Substitutions in a minibinder against a single-stranded DNA-binding protein

The target was the single-stranded DNA-binding protein of Ancylothrix sp. D3o: MSVNSCLLIGRLGQEPQTKTFAGGSQVTEFSLAVKRLGRETPDWFNIQAWGKTSDIAGKYLRKGSQVAVAGNLKFDQWPDKTTGDTRWKPVVVCNEIELLGNTGSTETSDVSSDDDDDF

The starting design was a helical minibinder of 90 residues: SYELFQQILNLFREVAIKFLEVDEDKAEEIKLMIYAFEYAAENGEDVIKIMEEEAKAVIKMLEENEELRPYAEEFRRKFDALIEKFKAEQ

Predicted starting complex, target first:
Amino acid sequence: MSVNSCLLIGRLGQEPQTKTFAGGSQVTEFSLAVKRLGRETPDWFNIQAWGKTSDIAGKYLRKGSQVAVAGNLKFDQWPDKTTGDTRWKPVVVCNEIELLGNTGSTETSDVSSDDDDDF
Amino acid sequence: SYELFQQILNLFREVAIKFLEVDEDKAEEIKLMIYAFEYAAENGEDVIKIMEEEAKAVIKMLEENEELRPYAEEFRRKFDALIEKFKAEQ
């Protein structure tokens, strides 16, 4: 038994990417910029959302969206294709997601909120 | 049955590594499949069904790649053997 809990508040740096697999699993991945106290540059975290949180992330998050993520930190370890040495990549597996706001104002170009014509 | 589950995951890892040298997009896709299996097992989803469907996808990927095509039957045989043992322990 171990303790592994990660709570982050930050903004998406790019559009989230969603993938659906043959077996029906769905993942949404995004990068999250988390401000460092007293620093100009953020820390960047890689977030994976599965199942219901994948659907929420893929539907409602956009570049610049602010979110709170609760999850677990894991490290992807894979051989580097050039050297064969183990390469480490931290990933947060998202268990809960809370939308804290949308990018900019949306009231001026008012259409239904789930309408894709409005891009 | 944790050991058998890990052996199935390792079979997928071996294929993902083979793809790293020839098709990184496929390697990443298979890597994500492994994470999907882990998530499914931890959240009470039907991991057997998911693994069986993704095994079909991996076999197709191997068959469609000229360099890796010879590995498709080996993967199918190993997966079929492992998944049958895994089901028997359920």

The site was a set of target strands and loops displaying three aromatic residues, Phe21, Trp50 and Trp78, among charged side chains. Binder helix 1 lay against target Trp78 and Pro79, helix 2 touched all three rings, and helix 3 met the target loop containing Ala22 and Gly23. All structures and binding outcomes described here were predicted by computation, and none was measured. Each round made substitutions in the incumbent, the best design up to that point, and was judged against it.

The first round changed lysine 31 to leucine in helix 2 and lysine 49 to methionine in helix 3, and the modelled interface deteriorated sharply. Leu31 kept the lysine's contact with target Trp78 and also touched Asp76, while Met49 reached target Gly23. Placing a nonpolar group beside the aspartate may have been costly, but the effects of the two substitutions could not be separated.

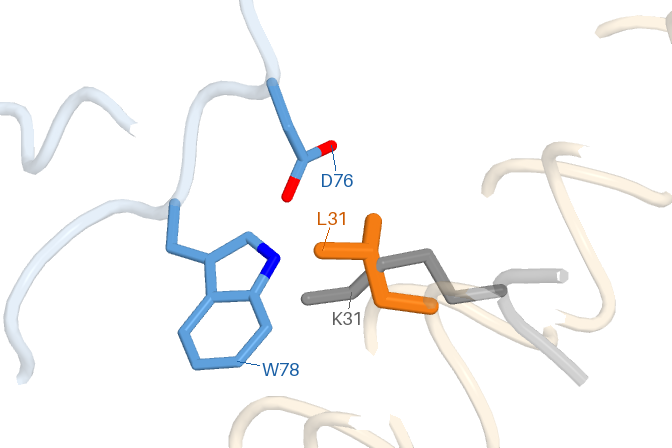
Lysine 31 to leucine, with the old side chain in gray, the new one in orange and target Asp76 and Trp78 in blue. In every panel, a dashed line is a polar contact in that particular model; some don't hold up in repeat predictions, and the text doesn't count them.

Changing glutamate 54 to aspartate in helix 3 was predicted to stabilize the complex greatly, and this design became the incumbent. Both acids hydrogen-bonded to the backbone of target Ala22 and Gly23, but aspartate gave up the packing against Phe21 and Ala22. Being one methylene shorter, it plausibly held its carboxylate against the loop with less strain or less loss of flexibility.

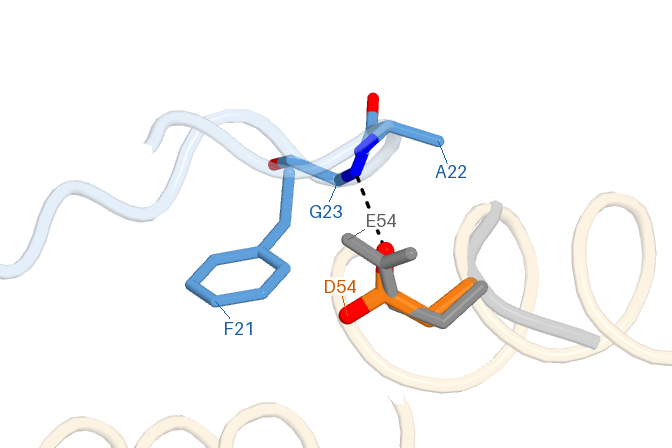
Glutamate 54 to aspartate, beside target Phe21, Ala22 and Gly23.

Round three, leucine 32 to lysine in helix 2, ranked lower. The lysine stayed against target Phe21 and added a salt bridge to target Glu29. That charge pair apparently did not repay the loss of leucine's branched, nonpolar surface next to the ring.

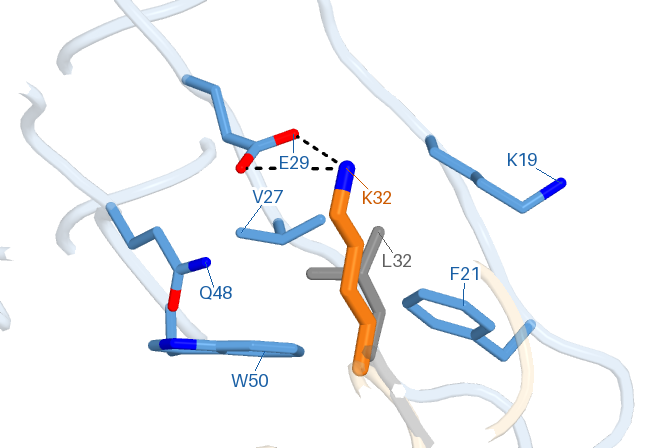
Leucine 32 to lysine, with target residues including Phe21 and Glu29.

Leucine 20 to methionine in helix 1, combined with leucine 32 to arginine, left the ranking about the same. Met20 only grazed target Pro79, on which the leucine had rested. Arg32 kept the contact with target Phe21 and paired with target Glu29, but also approached the positive charge of target Lys89, so attraction and repulsion may have offset each other.

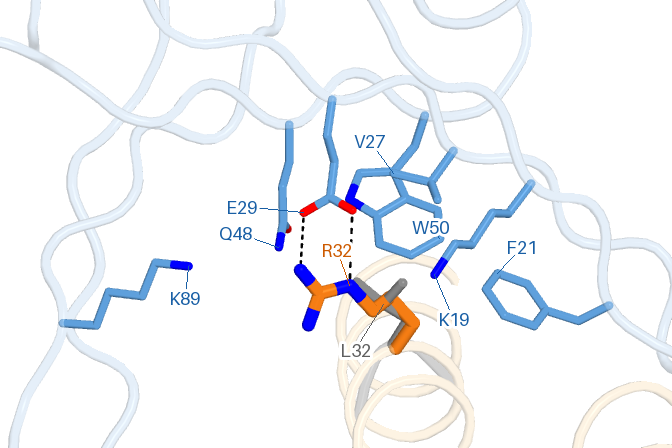
Leucine 32 to arginine, with target residues including Phe21, Glu29 and Lys89.

Round five changed glutamate 21 to aspartate in helix 1 and aspartate 54 to glutamate, and the modelled interaction got weaker. Either acid at binder position 21 made only marginal contact with target Lys81. Glu54 recovered its packing against target Phe21 and Ala22. Given round two, this reversal was the likelier cause, despite the added contact.

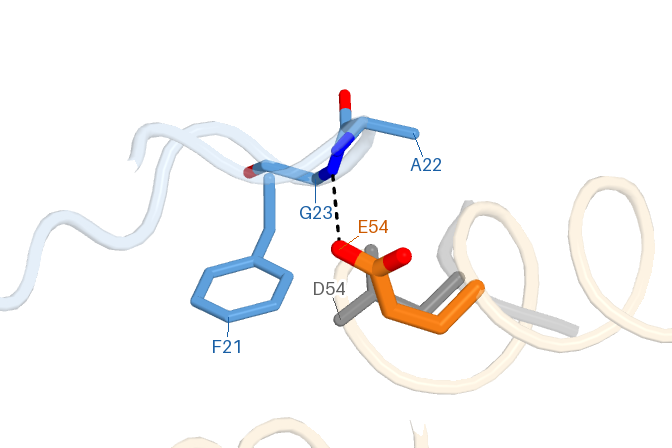
Aspartate 54 to glutamate, beside target Phe21, Ala22 and Gly23.

With glutamate 21 to leucine and leucine 32 to isoleucine, the design was expected to be a much weaker binder. Leu21 settled against target Lys81, and Ile32 extended its contacts from target Phe21 to Lys19, Val27 and Trp50. Isoleucine branches close to the backbone and suits a helix less well than leucine, although removing an acid near the target lysine could also have mattered.

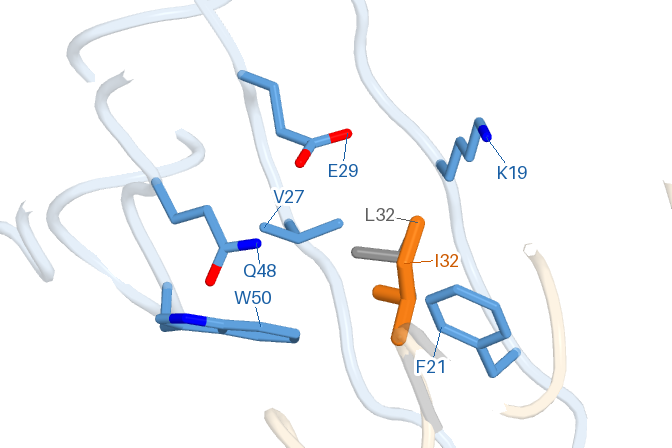
Leucine 32 to isoleucine, with target residues including Lys19, Phe21, Val27 and Trp50.

Tyrosine 35 to glutamate, in helix 2, made no clear difference to predicted stability. The tyrosine had lain against target Trp50, Lys74 and Asp76, with hydrogen bonds to Asp76 and Trp78. Glutamate still touched Trp50, hydrogen-bonded to target Gln48 and formed a salt bridge with Lys74, but sat near the negative Asp76. The even trade suggested that the ring was dispensable.

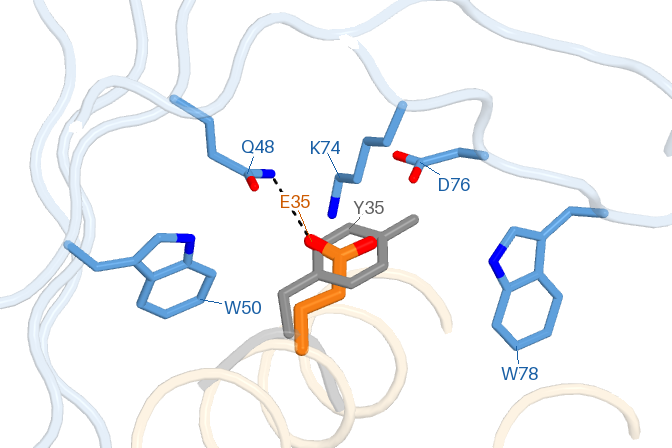
Tyrosine 35 to glutamate, among target Gln48, Trp50, Lys74, Asp76 and Trp78.

In round eight, leucine 20 to serine ranked about level with the incumbent and was not kept. The small polar side chain left target Pro79 and only brushed Lys81. Leucine's contact with the proline therefore seemed to contribute little in this design.

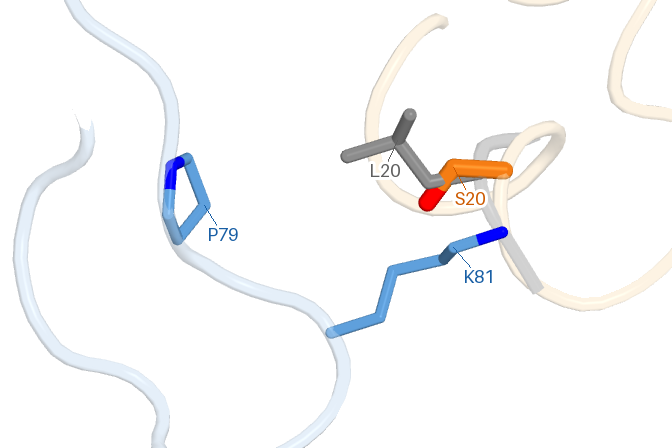
Leucine 20 to serine, near target Pro79 and Lys81.

Alanine 57 to glycine, in helix 3, was predicted to destabilize the complex. A faint contact with target Ala22 disappeared, while binder Glu38 gained a salt bridge to target Lys74. These contacts did not explain the result, which may instead have reflected glycine's tendency to loosen a helix, here close to binder Asp54.

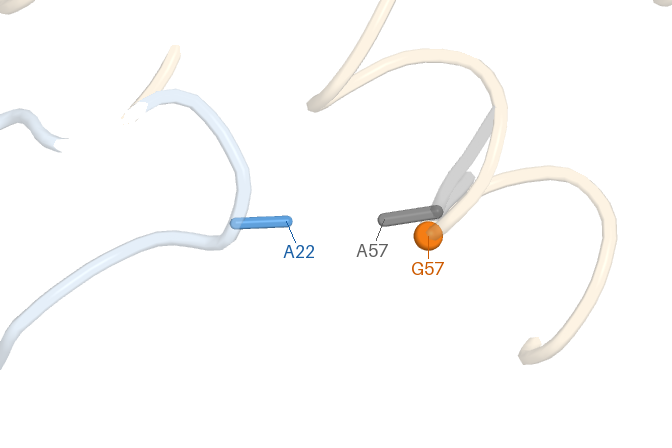
Alanine 57 to glycine, near target Ala22.

The tenth round changed tyrosine 39 to histidine in helix 2, and the modelled interaction held steady. Histidine lost the contact with target Gly51 but remained against Trp50, where a smaller ring appeared sufficient.

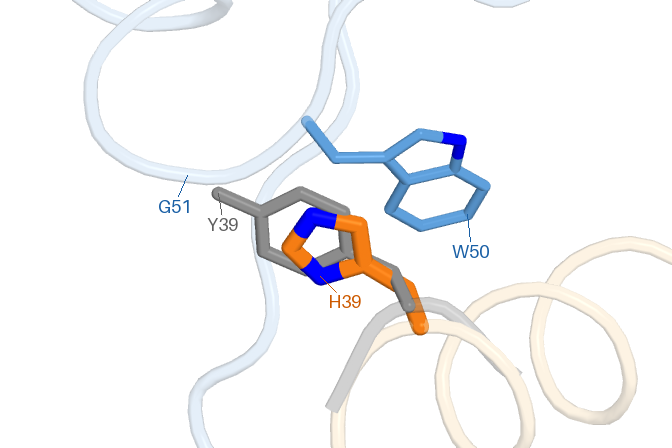
Tyrosine 39 to histidine, beside target Trp50 and Gly51.

After lysine 31 to tryptophan, the modelled interface deteriorated. The new ring touched target Gln77 as well as Trp78, while binder Arg13, Ala16 and Ile17 all lost contact with Trp78. The bulky indole may have crowded helix 1 away, but the substitution also removed a positive charge near target Asp76, another possible source of the penalty.

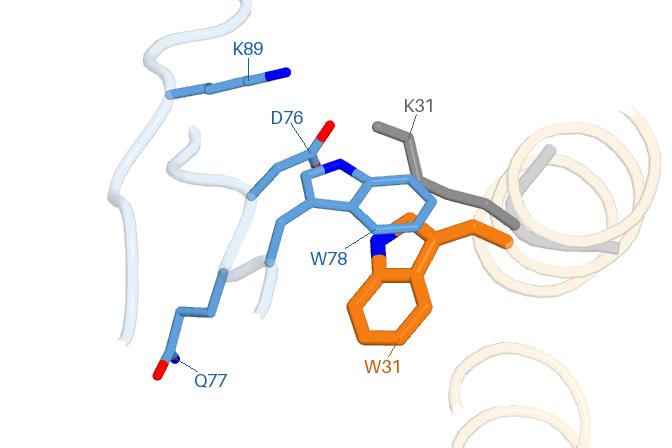
Lysine 31 to tryptophan, with target Asp76, Gln77, Trp78 and Lys89.

Round twelve combined glutamate 28 to tyrosine with tyrosine 35 to serine, both in helix 2. The modelled interaction got stronger, and both were carried forward. Glu28 had sat near the like charge of target Glu29, whereas Tyr28 lay against that residue and hydrogen-bonded to it. Ser35 kept contact with target Trp50 but lost the tyrosine's hydrogen bonds, and binder Arg13, Ile17 and Ile34 left target Trp78 as Leu20 moved onto it. Relief of charge repulsion was a plausible reason for the gain, though neither substitution was tested alone.

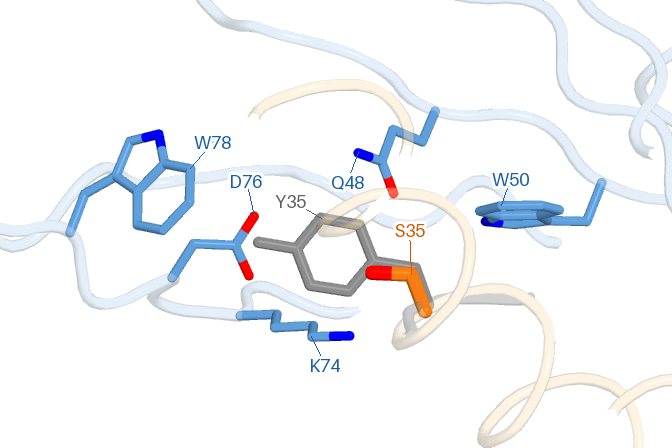
Tyrosine 35 to serine, among target Gln48, Trp50, Lys74, Asp76 and Trp78.

On the new incumbent, lysine 31 to arginine left predicted binding essentially unchanged. In this design Lys31 formed a salt bridge with target Asp76 and rested on Trp78. Arginine kept the ring contact and exchanged the bridge for a hydrogen bond to the backbone of target Gln77, suggesting that either long, basic side chain could serve.

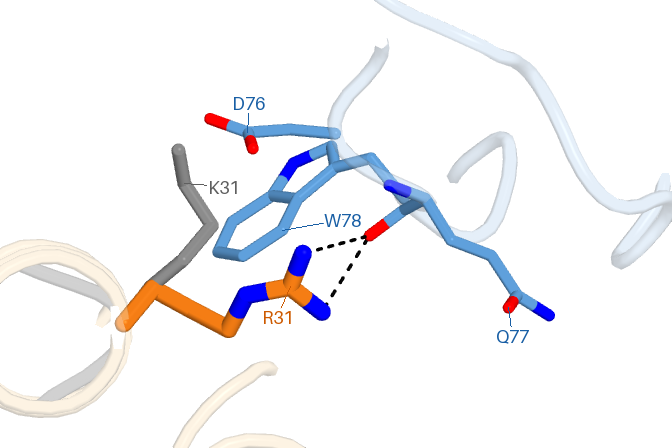
Lysine 31 to arginine, beside target Asp76, Gln77 and Trp78.

Tyrosine 39 to leucine ranked neither clearly higher nor lower. Leucine lay against target Trp50 as tyrosine had, so this contact did not seem to require an aromatic partner.

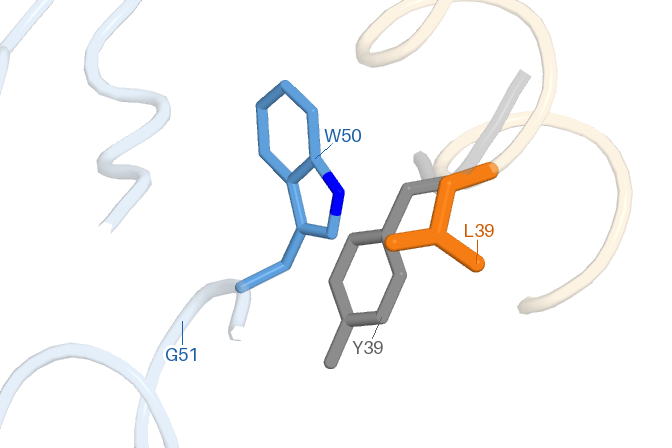
Tyrosine 39 to leucine, beside target Trp50 and Gly51.

Together, leucine 20 to tyrosine and tyrosine 39 to glycine were predicted to destabilize the complex. Tyr20 stayed on target Trp78 and traded Pro79 for Lys81, Gly39 no longer reached target Trp50, and binder Lys31 lost its bridge to target Asp76. Since histidine and leucine had both preserved the Trp50 contact without penalty, the missing side chain at position 39 was a reasonable suspect, but extra bulk at position 20 could not be excluded.

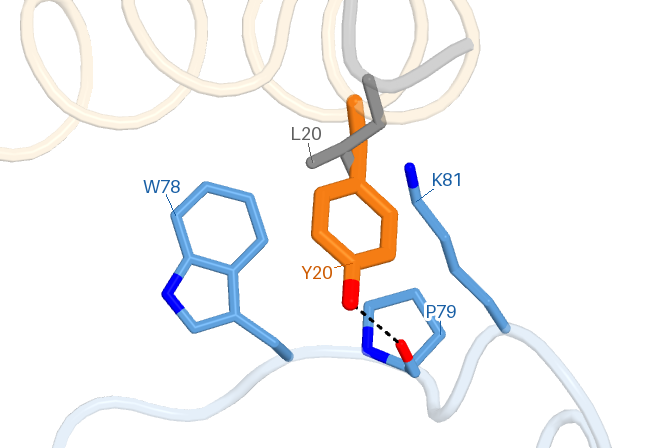
Leucine 20 to tyrosine, with target Trp78, Pro79 and Lys81.

Round sixteen changed the binder's glutamate 29 to asparagine in helix 2, with no appreciable effect on the ranking. Contact with target Phe21 gave way to a hydrogen bond with target Lys19, so a neutral polar group appeared to serve as well as the acid.

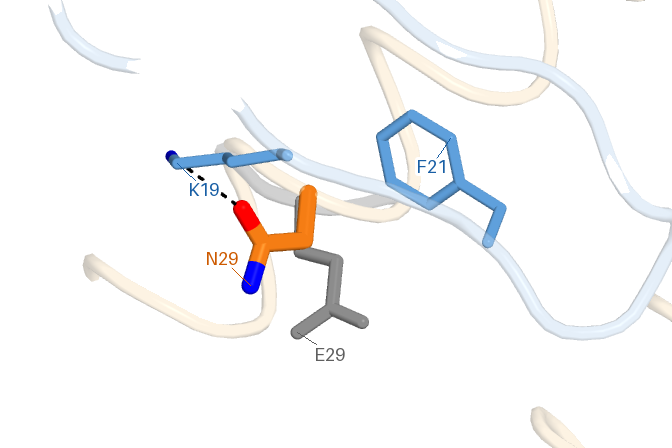
Binder glutamate 29 to asparagine, near target Lys19 and Phe21.

Leucine 20 to serine came up again in round seventeen. The result was expected to be a stronger binder and became the incumbent. Ser20 gave up leucine's contacts with target Trp78 and Pro79 and made a backbone hydrogen bond to target Lys81. Binder Arg13, Ile17 and Ile34 returned to Trp78, although Lys31 lost its bridge to target Asp76. The same substitution had been neutral before Tyr28 and Ser35 were introduced. Leu20 had since shifted onto Trp78, so shrinking it may now have freed the ring for its other partners.

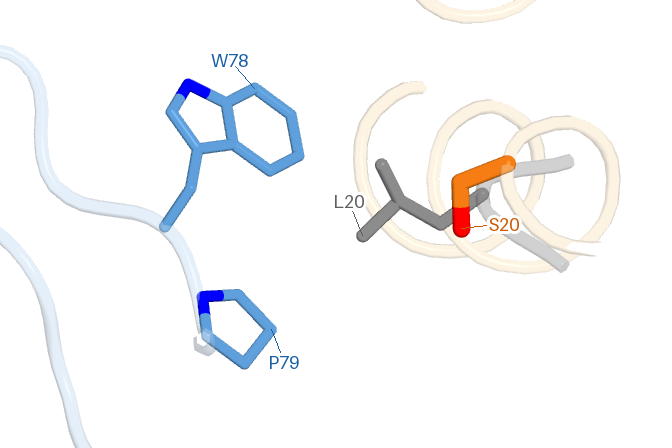
Leucine 20 to serine, near target Trp78 and Pro79.

Lysine 31 to arginine, paired with glutamate 53 to glycine in helix 3, left the modelled interaction about as strong as before. Arg31 remained on target Trp78, while Gly53 only skimmed the target loop where glutamate had met Gly23. Binder Arg13, Ala16 and Ile17 lost contact with Trp78, showing that those contacts alone did not set the ranking.

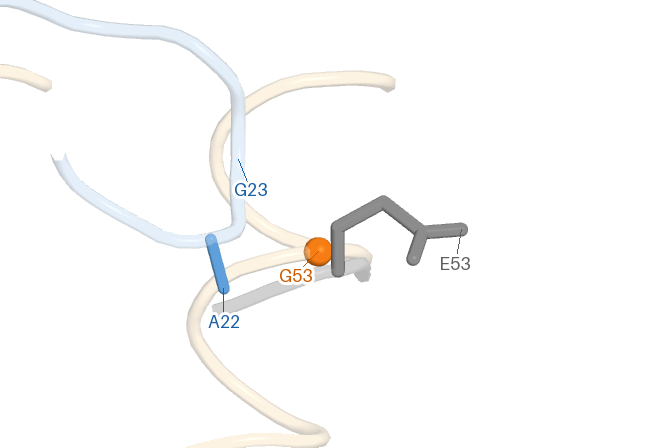
Glutamate 53 to glycine, beside target Ala22 and Gly23.

Lysine 31 to glutamate ranked lower. Unlike the lysine, glutamate hardly reached target Trp78, and binder Ala16, Ile17 and Ile34 also came away from the ring. A shorter, negative side chain was probably ill suited to lying along an indole next to target Asp76.

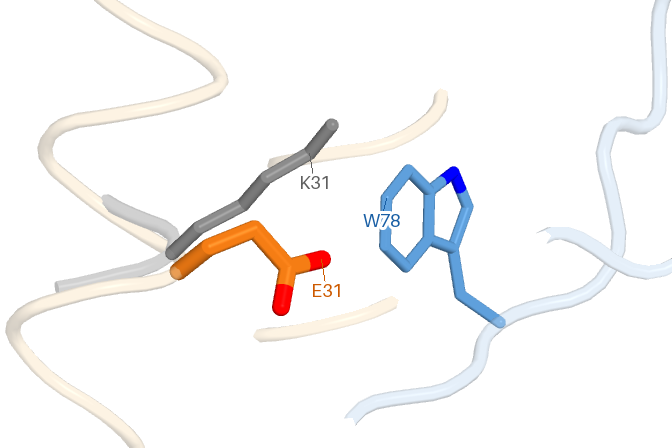
Lysine 31 to glutamate, beside target Trp78.

The best design overall came from round seventeen and ranked far higher than the start. It carried leucine 20 to serine, glutamate 28 to tyrosine, tyrosine 35 to serine and glutamate 54 to aspartate. Its interface was predicted with confidence and included a hydrogen bond from Ser35 to target Lys74.

Its sequence was: SYELFQQILNLFREVAIKFSEVDEDKAYEIKLMISAFEYAAENGEDVIKIMEEDAKAVIKMLEENEELRPYAEEFRRKFDALIEKFKAEQ

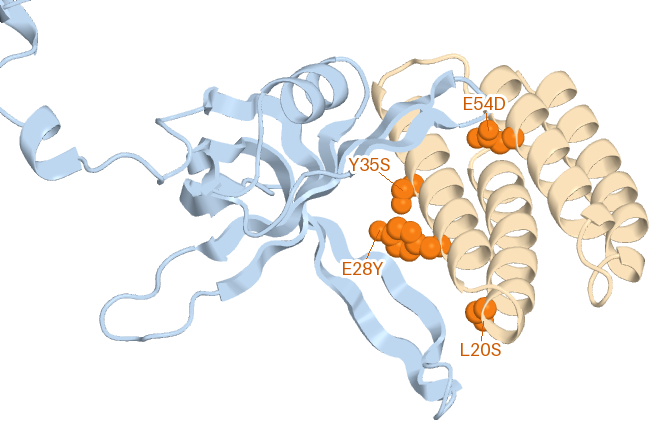
The final complex, with the target in pale blue, the binder in pale orange and side chains that differ from the start as orange spheres.

The predictions favored a binder that covered the target's three aromatic rings and matched the polar groups around them. Binder Arg13, Ala16, Ile17, Lys31 and Ile34 surrounded target Trp78; binder Glu29, Leu32 and Met33 covered target Phe21; and binder Ser35, Ala36 and Tyr39 met target Trp50. The clearest preference was for a short acid at position 54, hydrogen-bonded to the backbone of target Ala22 and Gly23. Position 31 favored a long, basic side chain, and nothing tried at position 32 surpassed leucine. Tyrosine at 28, facing target Glu29, was favored together with serine at 35, and in that setting so was serine at 20. Position 39 accepted tyrosine, histidine or leucine.

The predictions argued against an acid or a bulky ring at binder position 31, lysine at 32, glutamate at 54 and glycine at 57. Leucine at 31, isoleucine at 32 and glycine at 39 were also suspect, though each was seen only alongside another substitution. Added contacts or salt bridges did not reliably improve predicted binding, and the single substitutions that did improve it both made a side chain smaller.